Minibinder design against an Aureimonas DUF2442 protein

The target is a DUF2442 domain-containing protein from unclassified Aureimonas.

Target sequence: MTYRIQQAHALDNHRLRIVWTDGLTGTVDFERFMRTVPIYAALHDPAVFRDVRLYEYGHSIYWMGPDGCEIDICPDVLRAEIDPDVAAWIDTMASDQNRQSAAE

Starting binder sequence: GDERAYEVYERRRERVPPGSYLQVLHRLVFALYRLEEDPSLSNEELARAAVDAARRMGFELPAELVERAERAASVEEVLEEIVEYFARR

A model of the two together, with the target as the first chain:
Amino acid sequence: MTYRIQQAHALDNHRLRIVWTDGLTGTVDFERFMRTVPIYAALHDPAVFRDVRLYEYGHSIYWMGPDGCEIDICPDVLRAEIDPDVAAWIDTMASDQNRQSAAE
Amino acid sequence: GDERAYEVYERRRERVPPGSYLQVLHRLVFALYRLEEDPSLSNEELARAAVDAARRMGFELPAELVERAERAASVEEVLEEIVEYFARR
């Protein structure tokens, strides 16, 4: 299923309010991503985080990093934070991958 | 453009592990397909852009894979080499 974002804006405490074109709306807590993925460490700066932007096609959001590079997020990972069907799909993939990794 | 890149990503996302691999796949596809229309870029330069996209997500591609990607005849071949590598992980 194709997901596009209609609106995104920053809230306090490293949260985002996101409206998707299919009507799904939710709040995403970005703290976990900032803790676990090095590229997102720049988002600890509130001025960077607050300046969240939407790509013209609407396939995802991004920020401008201090080095001038775009910091983006995979739309499936982002949507999984508020859509239980996507979260379940990603969990199924993780279970299959864990079995494959153990077999190595 | 971004619409084409998203379609290419969507077709392949089930072939890679979730989490950081999905993030890298997304970044790779968009890097490659934004640059595809630039006639001044070689396949070697496109492969290097793919490596840089992966590195920014904390992922190092093996040198042997990078060399194969640099010899690819098209953007789609570069992408397929990398996706196959991810699928085996």

All structures and changes in binding described here are computed, not measured.

1. The binder takes V16Q in a loop and L22F in helix 2. Both original residues graze target M93, and L22 also brushes target C74. The variant's predicted binding is far weaker than that of the starting design, which remains the incumbent. No reliable bound structure emerges, so contacts cannot explain the loss or assign it to either swap.

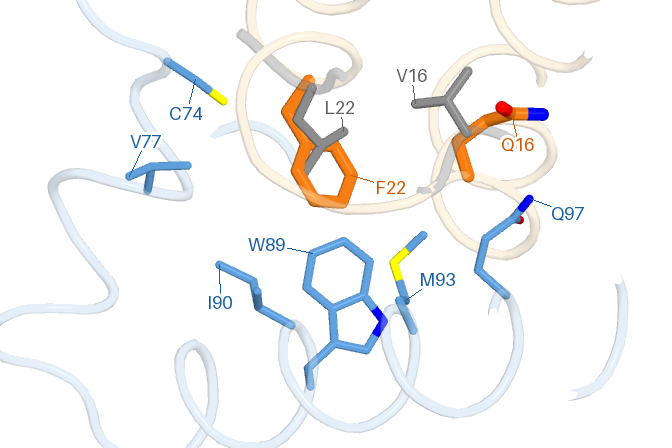
V16Q and L22F near target C74, V77 and M93, with old side chains gray, new ones orange and target residues blue. Only one of the repeated predictions is pictured each time, with dashes for its possible hydrogen bonds; the text follows the consensus of the predictions, so the two can differ.

2. E10M replaces a helix 1 glutamate that hydrogen bonds to target T2. The computed affinity roughly equals the incumbent's, and the swap is not kept. Methionine only skims target M1 and T2, while binder R13 gains a hydrogen bond to target Y3. The bond to T2 may be worth little, or the new one may offset its loss.

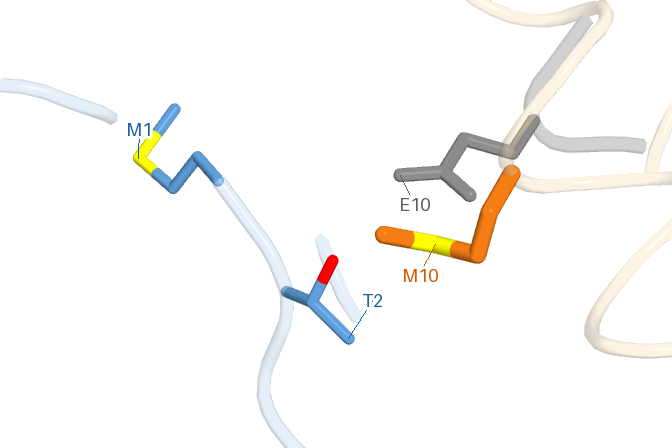
E10M beside target M1 and T2.

3. E3D shortens a helix 1 residue resting on target Y57, and P18N replaces a loop proline lying against target I90, M93 and A94. The prediction for the pair is a probable improvement, and both swaps enter the incumbent. D3 stays on Y57, while N18 has only light contact with I90 and A94. Removing proline may relax the loop, though neither swap can be credited alone.

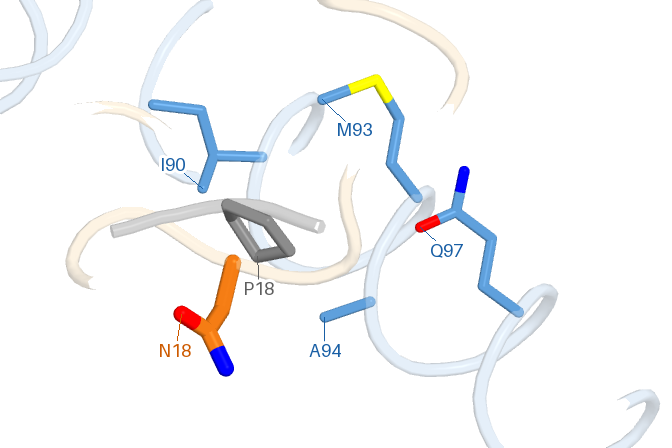
P18N with target I90, M93, A94 and Q97.

4. F30I removes a helix 2 aromatic ring that leans on target H59. Set against the incumbent, the variant is predicted to be a stronger binder, and it is carried forward. I30 just reaches target Y55, and binder R27 now settles against target D72. The smaller side chain may let the nearby arginine fit more closely against that acidic residue.

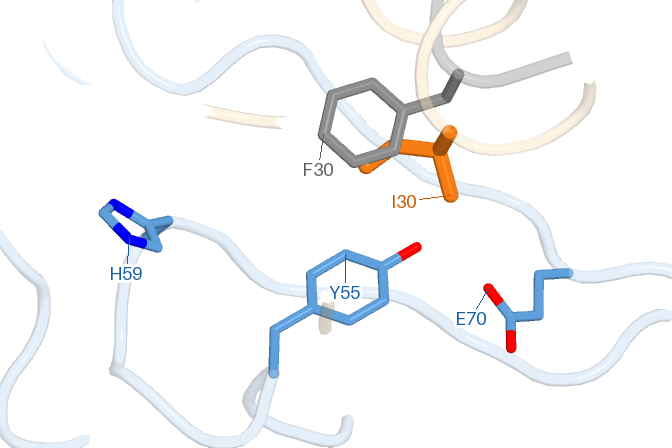
F30I among target Y55, H59 and E70.

5. D3V in helix 1 comes with H26R in helix 2. D3 contacts target Y57 and hydrogen bonds to target H59; H26 lies against target D72, C74 and P75 and hydrogen bonds to D72. Modelled binding is far weaker than the incumbent's, so both swaps are dropped. V3 keeps Y57 but cannot bond to H59. R26 forms a salt bridge with D72 but leaves P75, and binder R27 loses its hydrogen bond to the backbone of target E70. The new charge pair apparently cannot cover these losses, for which either swap could be responsible.

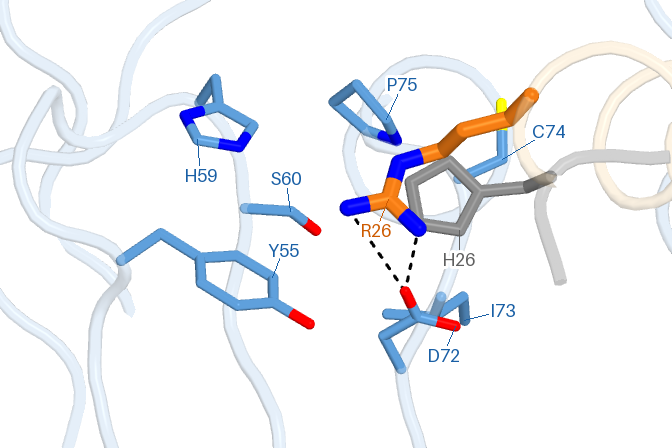
H26R facing target D72, C74 and P75.

6. H26Y alone puts a larger ring in place of the histidine on target D72, C74 and P75. The expected affinity trails that of the incumbent, which stands. Tyrosine preserves those contacts, including the hydrogen bond, and adds target H59 and I73. However, binder R27 stops packing against D72, and binder M57 leaves target V37. Extra bulk here probably disturbs the fit elsewhere.

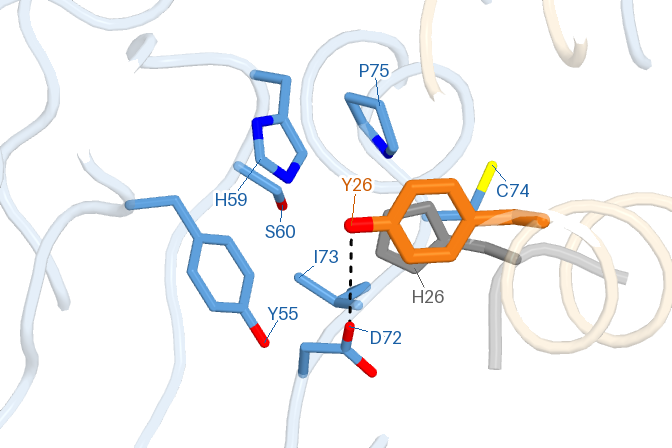
H26Y with target H59, D72, I73, C74 and P75.

7. This step combines R13Q in helix 1 with R89N at the binder's C terminus. R13 lies against target D76 and W89 and forms a salt bridge with D76, whereas binder R89 has no lasting target contact. The computed verdict is a probable impairment, and neither swap stays. Q13 hydrogen bonds to target T2 and the backbone of target M1, N89 remains unengaged, and binder R27 loses its packing against target D72. The missing salt bridge is the likeliest cause, although the swaps are not separated.

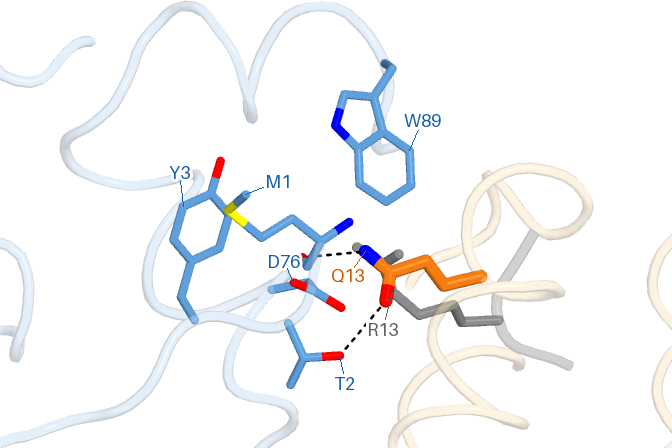
R13Q near target M1, T2, D76 and W89.

8. Y6N replaces a helix 1 tyrosine that sits against target H59 and P75. Compared with the incumbent, the variant is modelled as a much weaker binder and is discarded. N6 retains only H59. Farther away, binder R27 loses its hydrogen bond to the target E70 backbone and its packing against target D72, and binder R56 loses its salt bridge to target D67. The ring may help position the whole binder.

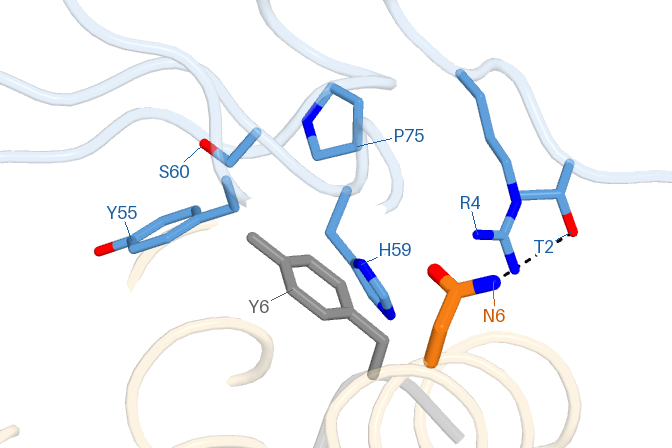
Y6N beside target Y55, H59, S60 and P75.

9. R13V puts a short, branched side chain in place of the helix 1 arginine that engages target D76 and W89. Binding is predicted to be far weaker than the incumbent's, so arginine stays. Valine still meets W89 but loses D76, and binder M57 slips off target V37. Hydrophobic contact alone seems a poor substitute for pairing with the aspartate.

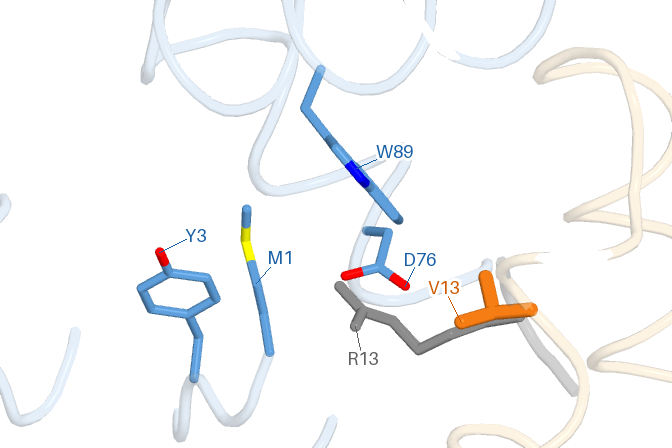
R13V next to target D76 and W89.

10. Q23L exchanges a helix 2 glutamine, in contact with target I73 and C74, for a nonpolar residue of similar size. Its computed affinity exceeds the incumbent's, and the swap is adopted. Leucine keeps both contacts and extends to target V77 and M93, though binder M57 loses target V37. This hydrophobic patch probably suits leucine better than an amide, which is costly to remove from water.

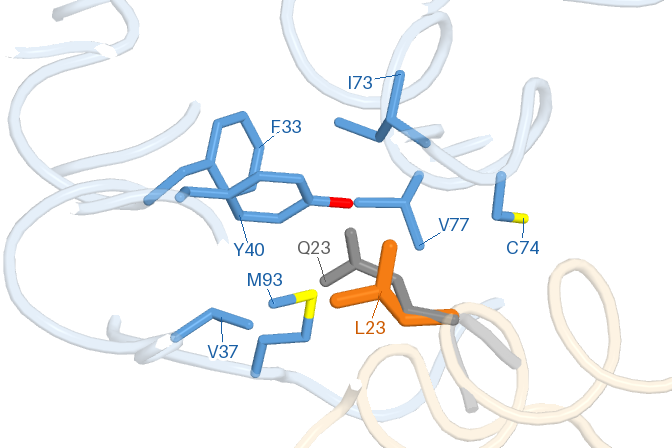
Q23L among target I73, C74, V77 and M93.

11. R13A trims the helix 1 arginine to a methyl group. In the incumbent it pairs with target D76, rests on target W89 and hydrogen bonds to the backbone of target M1. The forecast is a probable large impairment, and the swap is rejected. Alanine scarcely reaches D76 and W89; binder Y9 stops packing against D76, and binder R56 against target I39. Binder E10 gains packing with target T2 and a salt bridge to target R4, apparently too little to replace arginine's reach and charge.

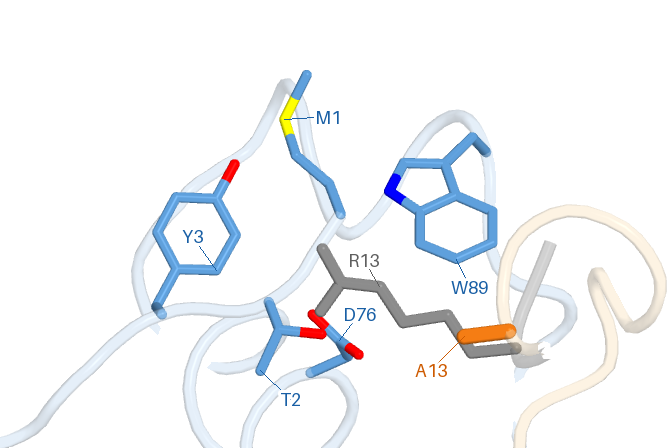
R13A with target M1, T2, D76 and W89.

12. L23A and R34Y both alter helix 2, where L23 covers target I73, C74, V77 and M93, and R34 forms a salt bridge with target E70. Next to the incumbent, the variant is expected to be a far weaker binder, and it is set aside. A23 only brushes C74 and V77, and Y34 finds no stable partner. Binder P17 loses target W89 and D91, and binder R27 its packing against target D72, while binder M57 regains target V37. Lost hydrophobic contact and the lost salt bridge may both contribute.

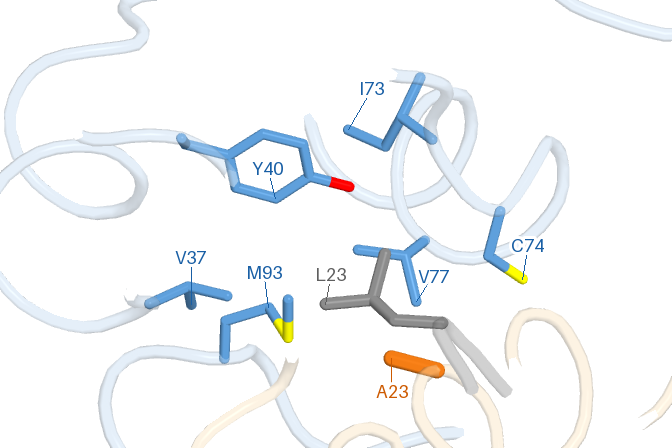
L23A facing target I73, C74, V77 and M93.

13. Y6R and Y9E replace helix 1 tyrosines with charged residues. Y6 contacts target H59, while Y9 lies along target C74, P75 and D76 and hydrogen bonds to D76. Computed binding is much weaker than the incumbent's, and both tyrosines stay. The variant cannot be placed reliably, so its contacts are unknown. Loss of ring packing and repulsion between E9 and D76 are plausible causes.

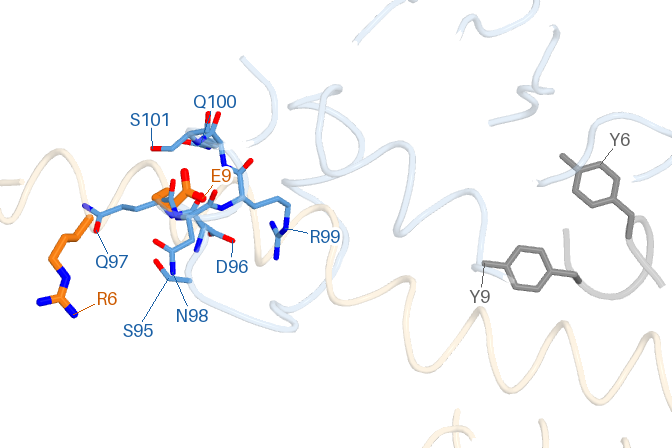
Y6R and Y9E, overlaid on the earlier design's pose, with target residues S95 through S101.

14. N18D adds a negative charge at a loop position that lightly touches target I90 and D91. The predicted affinity surpasses the incumbent's, and the swap is kept. D18 grazes target M93 and A94, binder L22 now nestles against target V77 and M93, and binder D3 gains a hydrogen bond to target H59. Binder P17 and G19 give up backbone hydrogen bonds to target D91, and P17 leaves target W89. Repulsion from D91 may rearrange this region in favor of L22 packing.

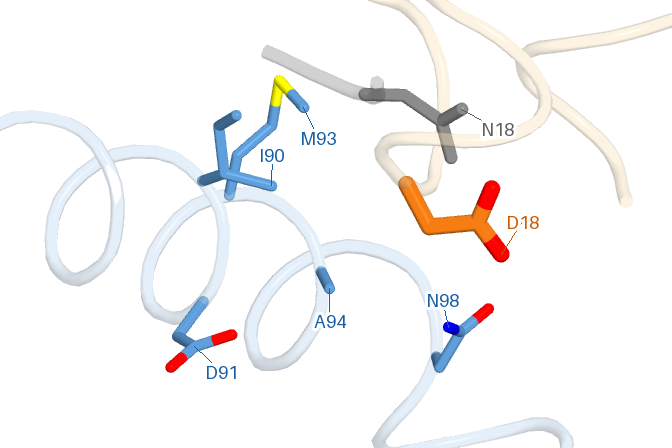
N18D near target I90, D91, M93 and A94.

15. Y6D places a small acidic residue where the helix 1 tyrosine meets target H59 and P75. The prediction is a probable severe impairment, leaving the incumbent unchanged. There is no dependable bound structure to explain it, but the result fits the apparent need for the ring seen in step 8.

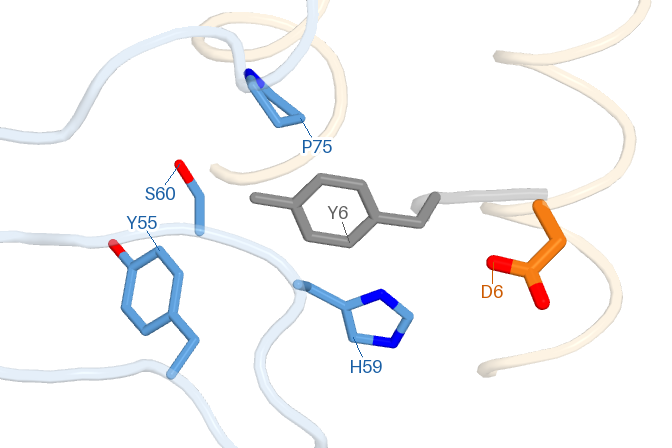
Y6D, overlaid on the earlier design's pose, with target Y55, H59, S60 and P75.

16. E10K reverses the charge of the helix 1 glutamate that touches and hydrogen bonds to target T2. Set against the incumbent, the variant is predicted to be a far weaker binder and is not retained. Lysine still bonds to T2. Binder D3 trades its hydrogen bond with target H59 for a salt bridge to target R4, while binder H26 and R27 lose target I73 and I39, respectively. Since methionine is tolerated in step 2, the trouble is probably added positive charge near target R4 and binder R13.

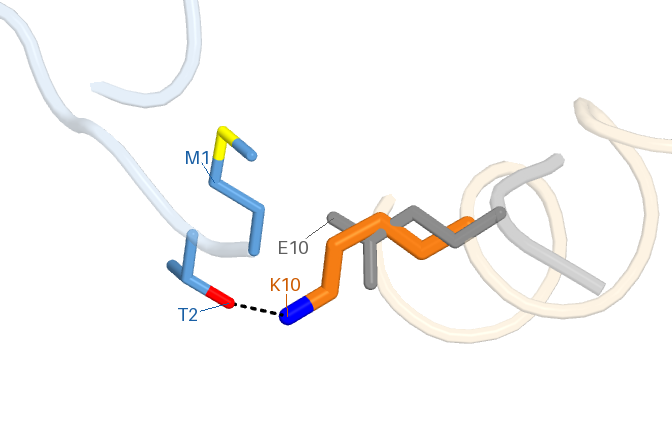
E10K beside target M1 and T2.

The best design overall comes from step 14. It carries E3D, P18D (by way of asparagine), Q23L and F30I, and is predicted to bind far better than the start, with a confidently modelled interface.

Final binder sequence: GDDRAYEVYERRRERVPDGSYLLVLHRLVIALYRLEEDPSLSNEELARAAVDAARRMGFELPAELVERAERAASVEEVLEEIVEYFARR

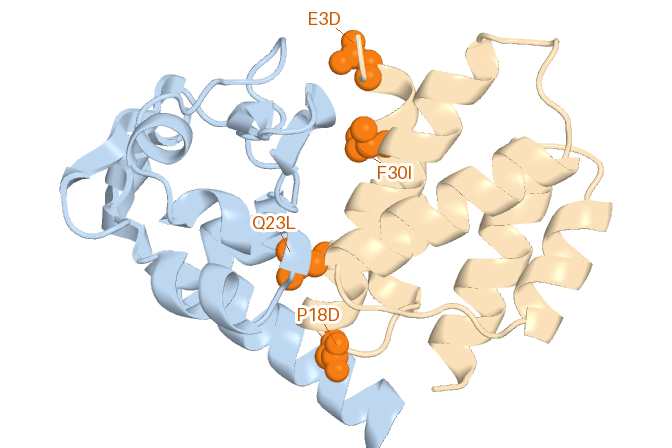
The whole final complex, with the target pale blue, the binder pale orange and side chains that differ from the start as orange spheres.

On binder helix 1, the predictions favor a long, positive R13 for target D76 and W89, and an aromatic Y6 for target H59 and P75. On helix 2, they favor hydrophobic L23 at target V77, a compact H26 ring along target D72 to P75, and isoleucine over phenylalanine at position 30. Aspartate suits binder loop position 18, probably indirectly.

The favored design also keeps binder D3 bonded to target H59, Y9 bonded to target D76, and L22 and M57 against hydrophobic surfaces. Binder R27, R34 and R56 pair with target D72, E70 and D67, respectively. None of these supporting positions is tested alone. The predictions argue against shortening R13, putting small polar residues at Y6, enlarging H26 or placing lysine at binder position 10. As H26Y suggests, richer contact at one position is worth having only if the rest of the interface stays seated.